Interviewer: The target is the MPN domain of UPF0758 protein PCC7424_2073 from Gloeothece citriformis.

Target sequence: VEINDPVSAVAALSHDLMWQNQERFAIVLLNVKNQIIGTKLISIGTATETLVHPREIFREVLKQGATKLIIGHNHPSGNVAPSQEDIDLTEQLLKAATFLNFPLLDHLILGNGNHQSLRTVTDL

Starting binder: MSDSKFTEKELKKTKKFTQLLLKLDENDDEKLDKALDKLLEFISKDDVTKKEKIQMADKIIEELQ

Co-folded model of the target and the binder:
């Protein structure tokens, strides 16, 4: 499956995220042709600081031999507006991805059939 | 000067670092985790220049060999 727009990225993340009653954080790993080589659930539960460790994300990128990365999490309420914590995490991960030469293509928030890209409020 | 943009020489160095991390993934998850923790903490700092980030990567490479 190839990722070429936000809708395809939402579809790839929806099984793990869209309708869940707890916050989850997941990644989509892509090759150079934007084909999905894997998806991985990174965390389940609330609170951003203890749930998402950048090391866990980039370890998976390296282990799977991914070239590019999409990240996502859900808001069980269905309100997909980004929090400041979401913005800060996105900027932190973007710095790391840039240094390691693994493009971070998007961070998507999913919930109750809705989605929102963090590209509009971050340096993505 | 933006931290988001590297010269050709700098990109060559970051690519070499990434390739060494990929080699560690095959053989020693503990070393990989330590290298990532050290690097990710350092590069997240706003007061660190791009040159200093690359120098830290070089130091991590030396420690892993």
């Amino acid at each position: 499956v190839e990722i070429n727009d936000p809708v395809s990225a939402v579809a790839a993340l929806s099984h793990d995220l869209m309708w869940q009653n707890q916050e989850r954080f997941a990644i989509v790993l892509l090759n150079v042709k934007n084909q999905i080589i894997g998806t991985k659930l990174i965390s389940i539960g609330t609170a951003t600081e203890t749930l998402v460790h950048p090391r866990e994300i980039f370890r998976e990128v390296l282990k799977q031999g991914a070239t590019k990365l999409i990240i996502g999490h859900n808001h069980p309420s269905g309100n997909v507006a980004p929090s400041q914590e979401d913005i800060d995490l996105t900027e932190q991960l973007l710095k790391a991805a840039t240094f390691l030469n693994f493009p971070l293509l998007d961070h998507l928030i999913l919930g109750n059939g809705n989605h929102q890209s963090l590209r509009t409020v971050t340096d993505l | 000067m933006s931290d988001s943009k590297f010269t050709e020489k700098e990109l060559k160095k970051t690519k070499k670092f990434t390739q060494l991390l990929l080699k560690l993934d095959e053989n020693d998850d503990e070393k990989l985790d330590k290298a990532l923790d050290k690097l990710l903490e350092f590069i997240s700092k706003d007061d660190v220049t791009k040159k200093e980030k690359i120098q830290m990567a070089d130091k991590i490479i030396e420690e892993l060999q």

Designer: Every structure and binding effect here, however plausible, is a prediction and not a measurement.

Interviewer: The first trial is Asp33Asn. In the binder's second helix, Asp33 forms salt bridges with the target's Arg55 and Arg59. How does predicted affinity change?

Designer: It holds steady, and the substitution is dropped. Asparagine still touches Arg55 and hydrogen-bonds to Arg59, which may offset the lost charge.

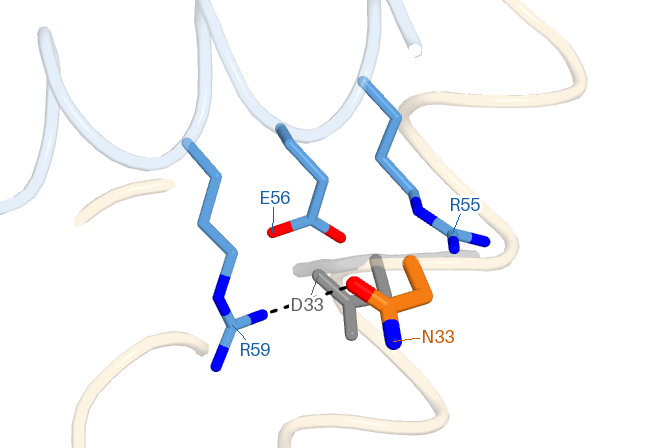
Asp33Asn near the target's Arg55 and Arg59, with the old side chain gray, the new orange and target residues blue. The close-ups each come from a single predicted structure, whose polar contacts are dashed; the text follows the consensus of the predictions, so the two can differ.

Interviewer: What about Phe17Asp+Asp33Gln? Besides that aspartate, it replaces a first-helix ring resting on the target's Phe99 and Leu100.

Designer: Predicted binding is greatly reduced, with no reliable placement of the binder. Putting charge against a greasy patch is a likely cause, though the two effects can't be separated.

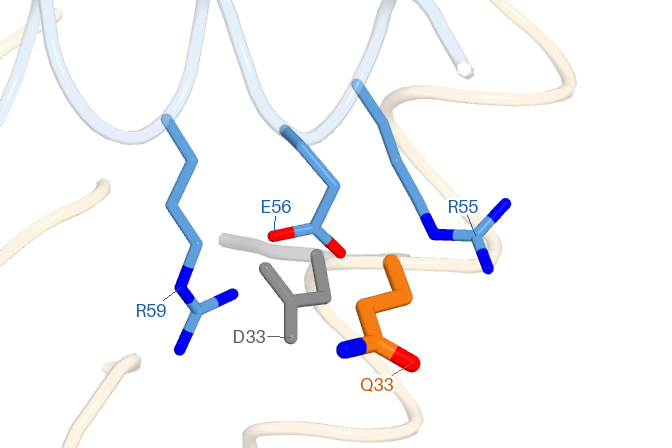
Asp33Gln with the target's Arg55, Glu56 and Arg59.

Interviewer: Asp25 in the first helix touches the target's Lys63, and Asp29 in the second pairs with its charge. Would Asp25Ala+Asp29Glu strengthen binding?

Designer: Yes, it is predicted to get much stronger, and this becomes the parent sequence. Ala25 contacts both Leu62 and Lys63 on the target, while Glu29 keeps the salt bridge. Alanine may suit the nonpolar leucine, and both new residues favor helices.

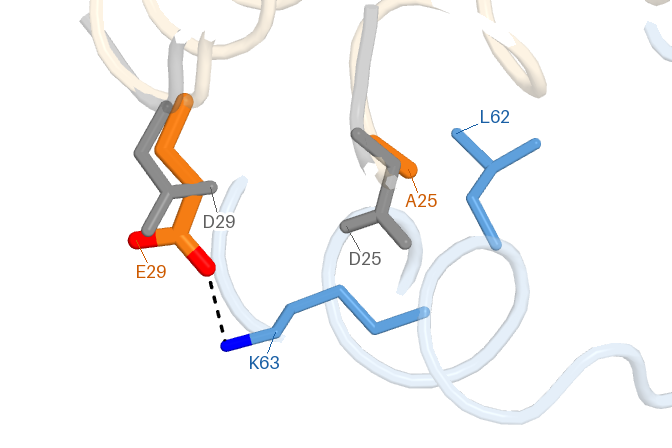
Asp25Ala+Asp29Glu beside the target's Leu62 and Lys63.

Interviewer: Second-helix Leu40 lies against the target's Pro54, Arg55 and Phe58, and third-helix Ile54 grazes its Phe99. Does Leu40Val+Ile54Val destabilize the association?

Designer: Yes, the modelled association is less stable. Val54 still grazes Phe99, but Val40 touches the target's Pro54 and Gln92, losing Arg55 and Phe58. It may be too short.

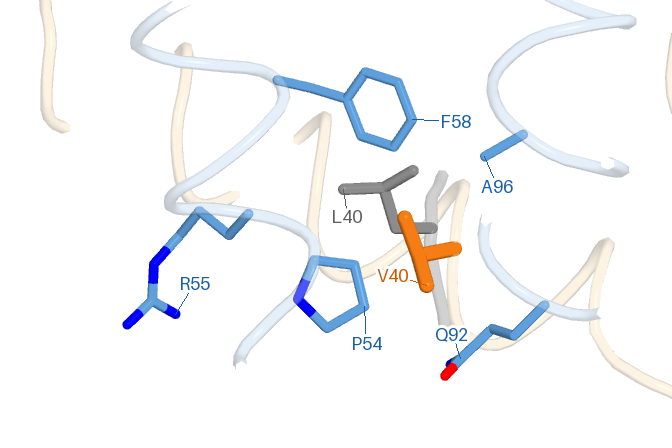
Leu40Val among the target's Pro54, Arg55, Phe58, Gln92 and Ala96.

Interviewer: Leu21Lys+Leu40Phe changes that position again, plus a first-helix leucine touching the target's Leu62. Is binding lower or higher?

Designer: Far lower in the prediction, and the binder shifts. Lys21 leaves Leu62 to hydrogen-bond with the target's Asn101 backbone. Phe40 keeps leucine's partners and adds the target's Ala96, but the binder's Phe6 and Thr14 lose Phe99. Either charge or bulk could be responsible.

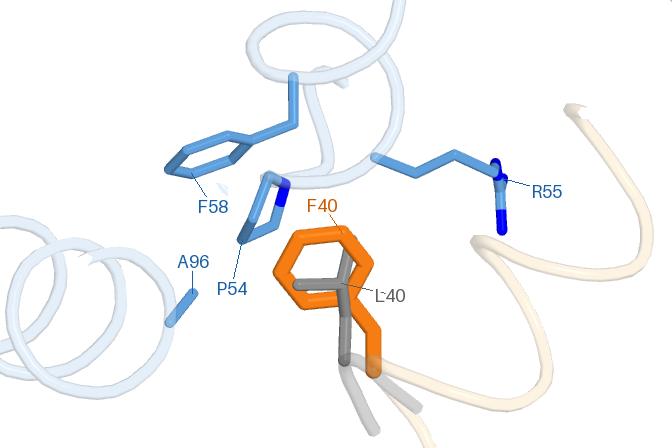
Leu40Phe with the target's Pro54, Arg55, Phe58 and Ala96.

Interviewer: Is Phe6Ile+Asp33Asn an upgrade? Phe6, in the opening loop, touches the target's Phe99, while Asp33 now contacts Arg55 and pairs with Arg59.

Designer: No, it's a predicted downgrade. Ile6 makes no lasting contact, and Asn33 hydrogen-bonds to Arg59. Since Asp33Asn alone was neutral in the earlier parent, I suspect the lost ring.

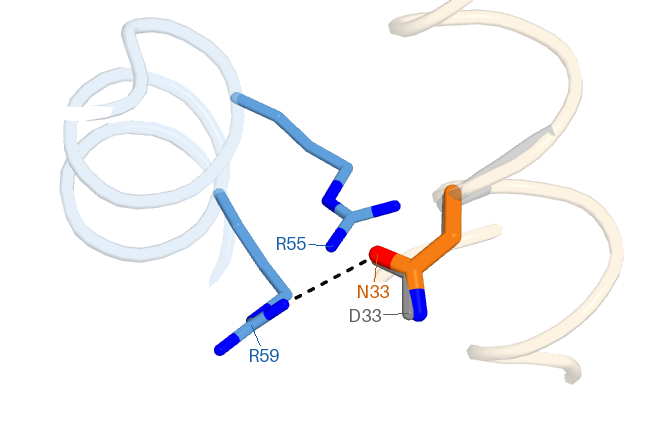
Asp33Asn beside the target's Arg55 and Arg59.

Interviewer: In the first helix, Thr14 touches the target's Phe99 and hydrogen-bonds to Asn101. Thr18 bonds to its Leu100 backbone and touches Phe102. What does Thr14Ser+Thr18Met do?

Designer: Predicted affinity falls. Ser14 only hydrogen-bonds to the Phe99 backbone, and Met18 contacts the target's Leu62 and Phe102 without the Leu100 bond. Small, branched side chains may fit these spots better.

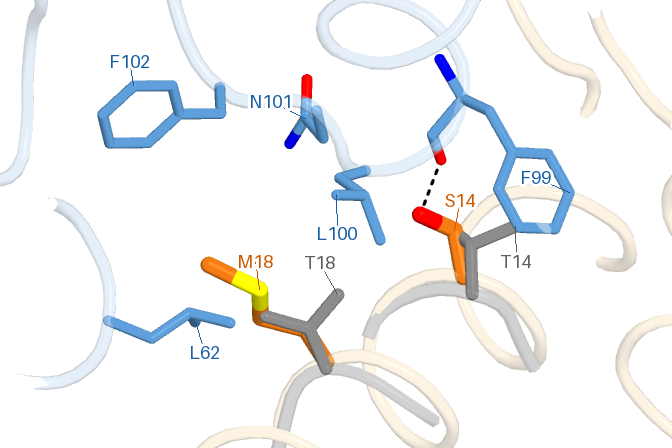
Thr14Ser+Thr18Met near the target's Leu62, Phe99, Leu100, Asn101 and Phe102.

Interviewer: Summarise Leu32Gln+Ala57Asp. Second-helix Leu32 brushes the target's Arg59 and Leu62, and third-helix Ala57 sits against its Phe99.

Designer: Sharply reduced binding is predicted, with no dependable binding position. Aspartate probably suits the phenylalanine poorly, although losing the leucine could also loosen the binder's fold.

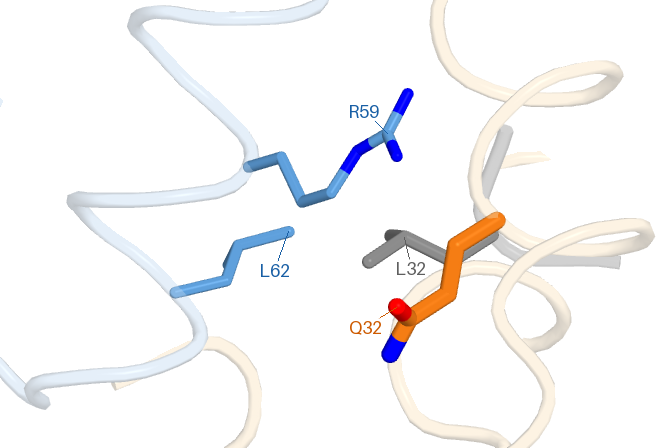
Leu32Gln near the target's Arg59 and Leu62.

Interviewer: Would Thr14Ser+Asp33Leu bind more strongly? Thr14 meets the target's Phe99 and Asn101, and Asp33 its two arginines.

Designer: No, it is expected to weaken instead. Ser14 hydrogen-bonds to Asn101 and the Phe99 backbone but loses threonine's packing. Leu33 touches both arginines, and the binder's Glu29 takes over the Arg59 salt bridge. Both serine variants do worse, but neither isolates it.

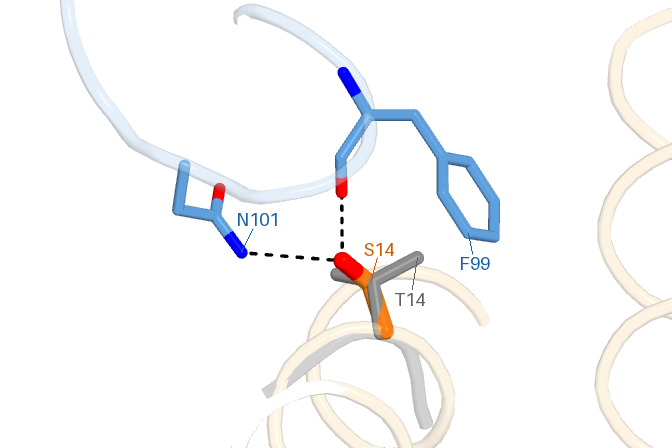
Thr14Ser with the target's Phe99 and Asn101.

Interviewer: Thr14Val+Asp58Glu changes that threonine and a third-helix aspartate with no persistent target contact. Is the association less stable?

Designer: No, predicted stability is about the same, so the parent stays. Glu58 remains uninvolved, and Val14 keeps the Phe99 contact without bonding to Asn101. Packing seems to matter more here than that bond.

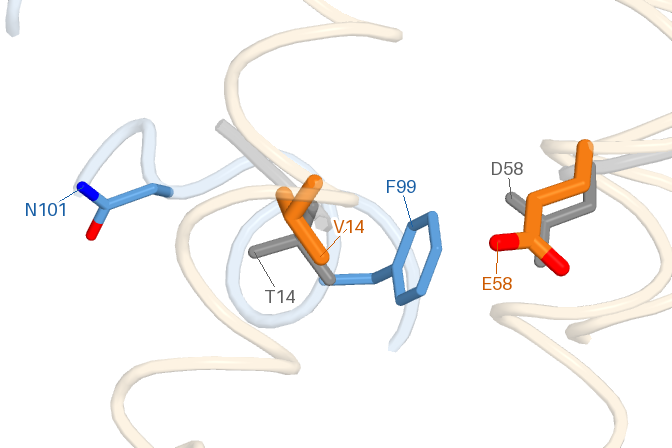
Thr14Val, from Thr14Val+Asp58Glu, near the target's Phe99 and Asn101.

Interviewer: Leu21 touches the target's Leu62, and second-helix Asp37 lies against its Arg55 in a salt bridge. Lower or higher binding after Leu21Phe+Asp37Glu?

Designer: Much lower, as modelled. Phe21 still meets Leu62, and Glu37 keeps the bridge without the packing, but the binder's Thr14 loses Phe99 and Asn101. Larger side chains may disturb the overall fit.

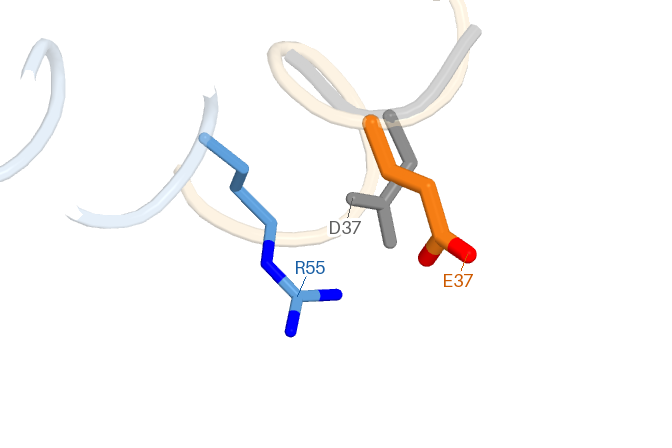
Asp37Glu with the target's Arg55.

Interviewer: Second-helix Phe42 has no regular contact with the target. Is Phe42Val an upgrade?

Designer: Yes, a predicted upgrade, and the new parent sequence. Valine makes no lasting contact either. The binder's Ile43 gains the target's Lys95 and its Ile54 settles against Phe99, while its Phe17 loses Leu100 and its Leu39 loses Phe99 and Leu100. The helices may repack, but the contacts don't clearly explain the gain.

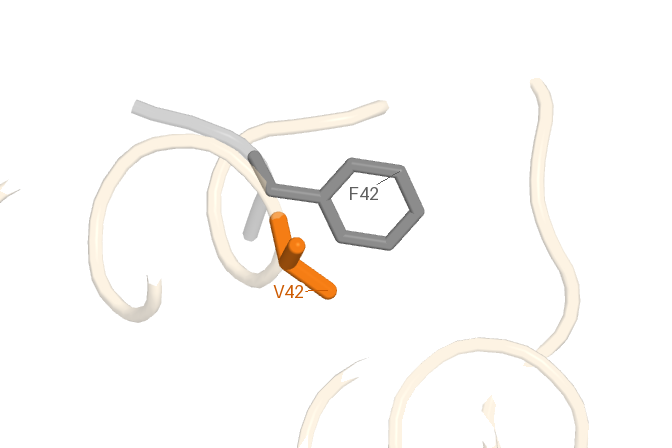
Phe42Val, with no target residue close enough to draw.

Interviewer: Ala25 touches the target's Leu62 and Lys63. How does Ala25Val affect affinity?

Designer: Predicted affinity holds steady, so alanine stays. Valine reaches the same partners, and its extra bulk apparently adds little.

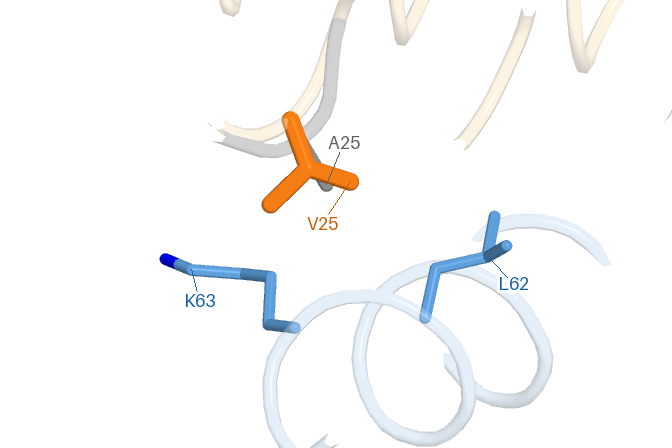
Ala25Val beside the target's Leu62 and Lys63.

Interviewer: What follows from Asp3Asn+Leu11Arg? Asp3, in the opening loop, has no stable contact, and first-helix Leu11 just reaches the target's Asn101.

Designer: Enhanced binding is predicted, and both join the parent sequence. Neither new residue holds a steady contact, so the interface offers no explanation.

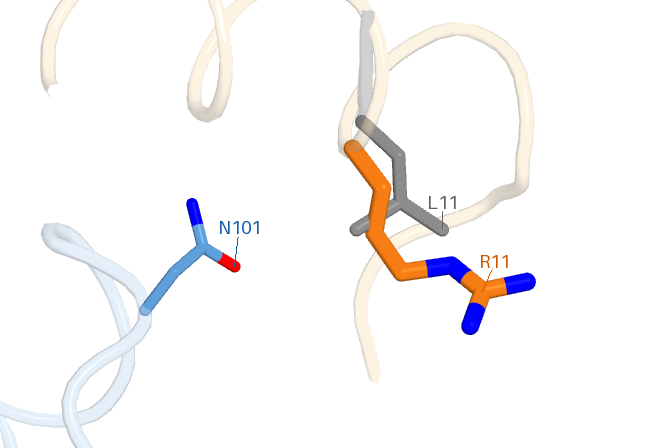
Leu11Arg near the target's Asn101.

Interviewer: The binder's Ile54 now rests on the target's Phe99. Would Ile54Ala make binding stronger?

Designer: No, it is predicted to weaken. Alanine hardly reaches the ring, so it probably leaves a gap that isoleucine fills.

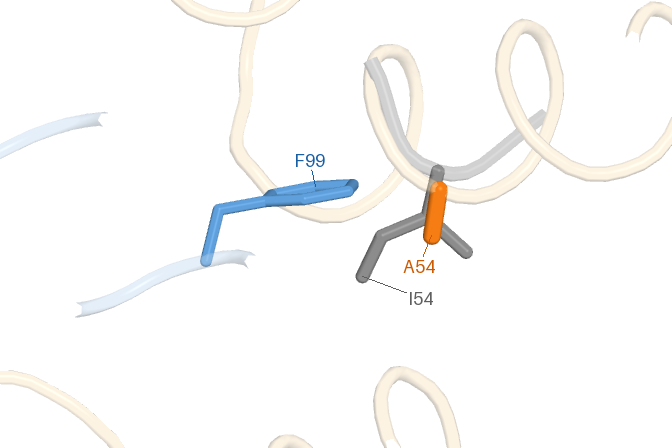
Ile54Ala with the target's Phe99.

Interviewer: Second-helix Leu36 contacts the target's Arg55, Phe58, Arg59 and Leu62. Does Leu36Met make the association less stable?

Designer: Yes, in the prediction it does. Methionine keeps Arg55 and Phe58 and reaches the target's Leu100, but loses Arg59 and Leu62. Leucine's fork seems to fill this site better.

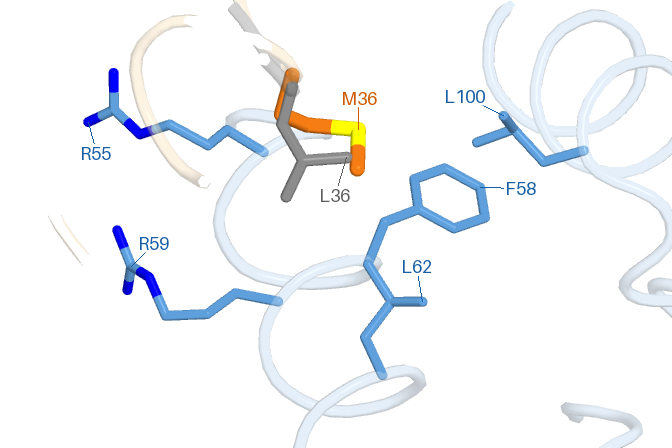
Leu36Met among the target's Arg55, Phe58, Arg59, Leu62 and Leu100.

Interviewer: Thr18 bonds to the target's Leu100 backbone and touches Phe102. Is binding lower or higher after Thr18Val?

Designer: Predicted binding is higher, and valine enters the parent sequence. It gives up the hydrogen bond and nestles against Leu100 and Phe102, while the binder's Arg11 gains a bond to the target's Phe99 backbone. Replacing a hydroxyl with a methyl keeps the shape and probably suits these oily neighbors.

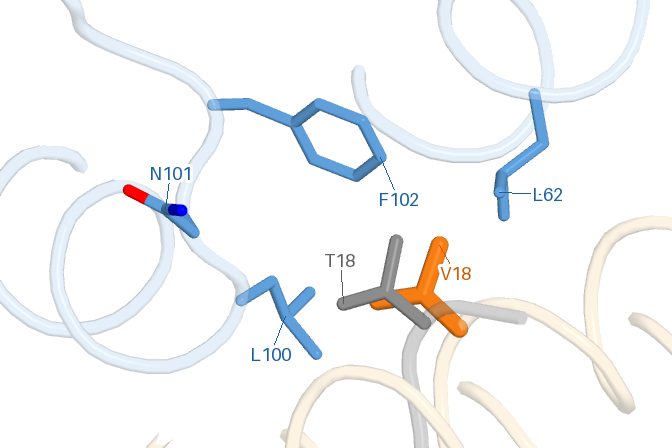
Thr18Val near the target's Leu62, Leu100, Asn101 and Phe102.

Interviewer: Second-helix Ser44 only skims the target's Lys95. Is Ser44Ala an upgrade?

Designer: No, it's a predicted sideways move, and serine stays. Alanine skims Lys95 too, suggesting the hydroxyl contributes little.

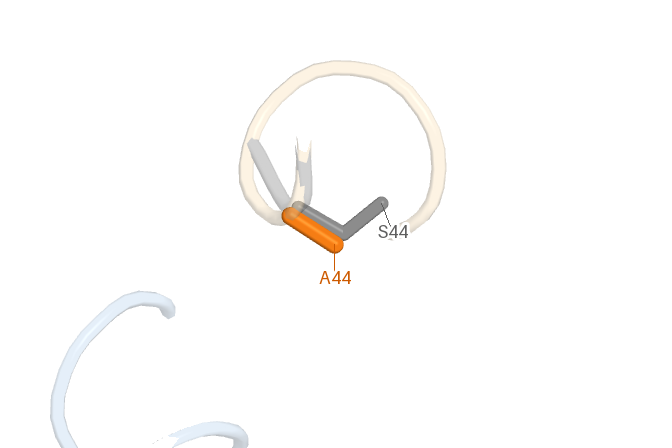
Ser44Ala, with no target residue near enough to show.

Interviewer: Which design is best overall?

Designer: The one carrying Asp3Asn+Leu11Arg+Thr18Val+Asp25Ala+Asp29Glu+Phe42Val, with a confidently modelled interface and far better predicted binding than the start.

Final binder: MSNSKFTEKERKKTKKFVQLLLKLAENDEEKLDKALDKLLEVISKDDVTKKEKIQMADKIIEELQ

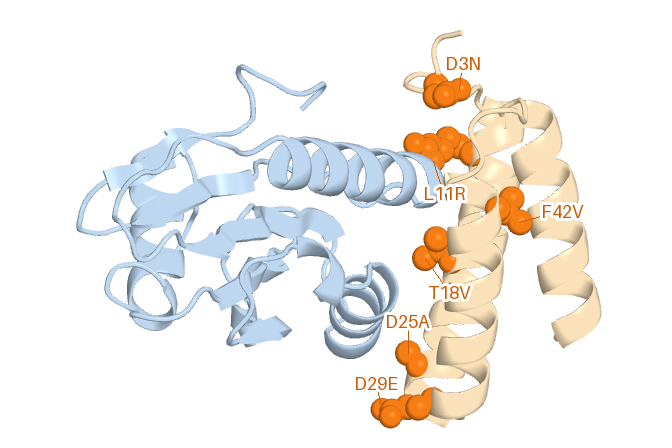
The final complex, with the target pale blue, the binder pale orange and changed side chains as orange spheres.

Interviewer: What does this target want from a binder?

Designer: The predictions favor closely fitted nonpolar side chains bordered by acids. The binder's Phe6, Thr14, Phe17, Ile43, Ile54 and Ala57 surround the target's Phe99, and Val18 covers its Leu100 and Phe102. The binder's Leu21, Leu22 and Ala25 meet the target's Leu62, while Leu36 and Leu40 cover its Phe58. Valine is also tolerated at binder positions 14 and 25.

Around them, the binder's Glu29, Asp33, Asp37 and Asp46 pair with the target's Lys63, Arg59, Arg55 and Lys95 respectively, though asparagine can serve at 33.

The predictions disfavor shrinking the binder's Ile54 to alanine or swapping Leu36 for methionine. Less certainly, since these came in pairs, they argue against charge at binder positions 17, 21 and 57, serine at 14, losing Phe6, and resizing Leu21 or Leu40.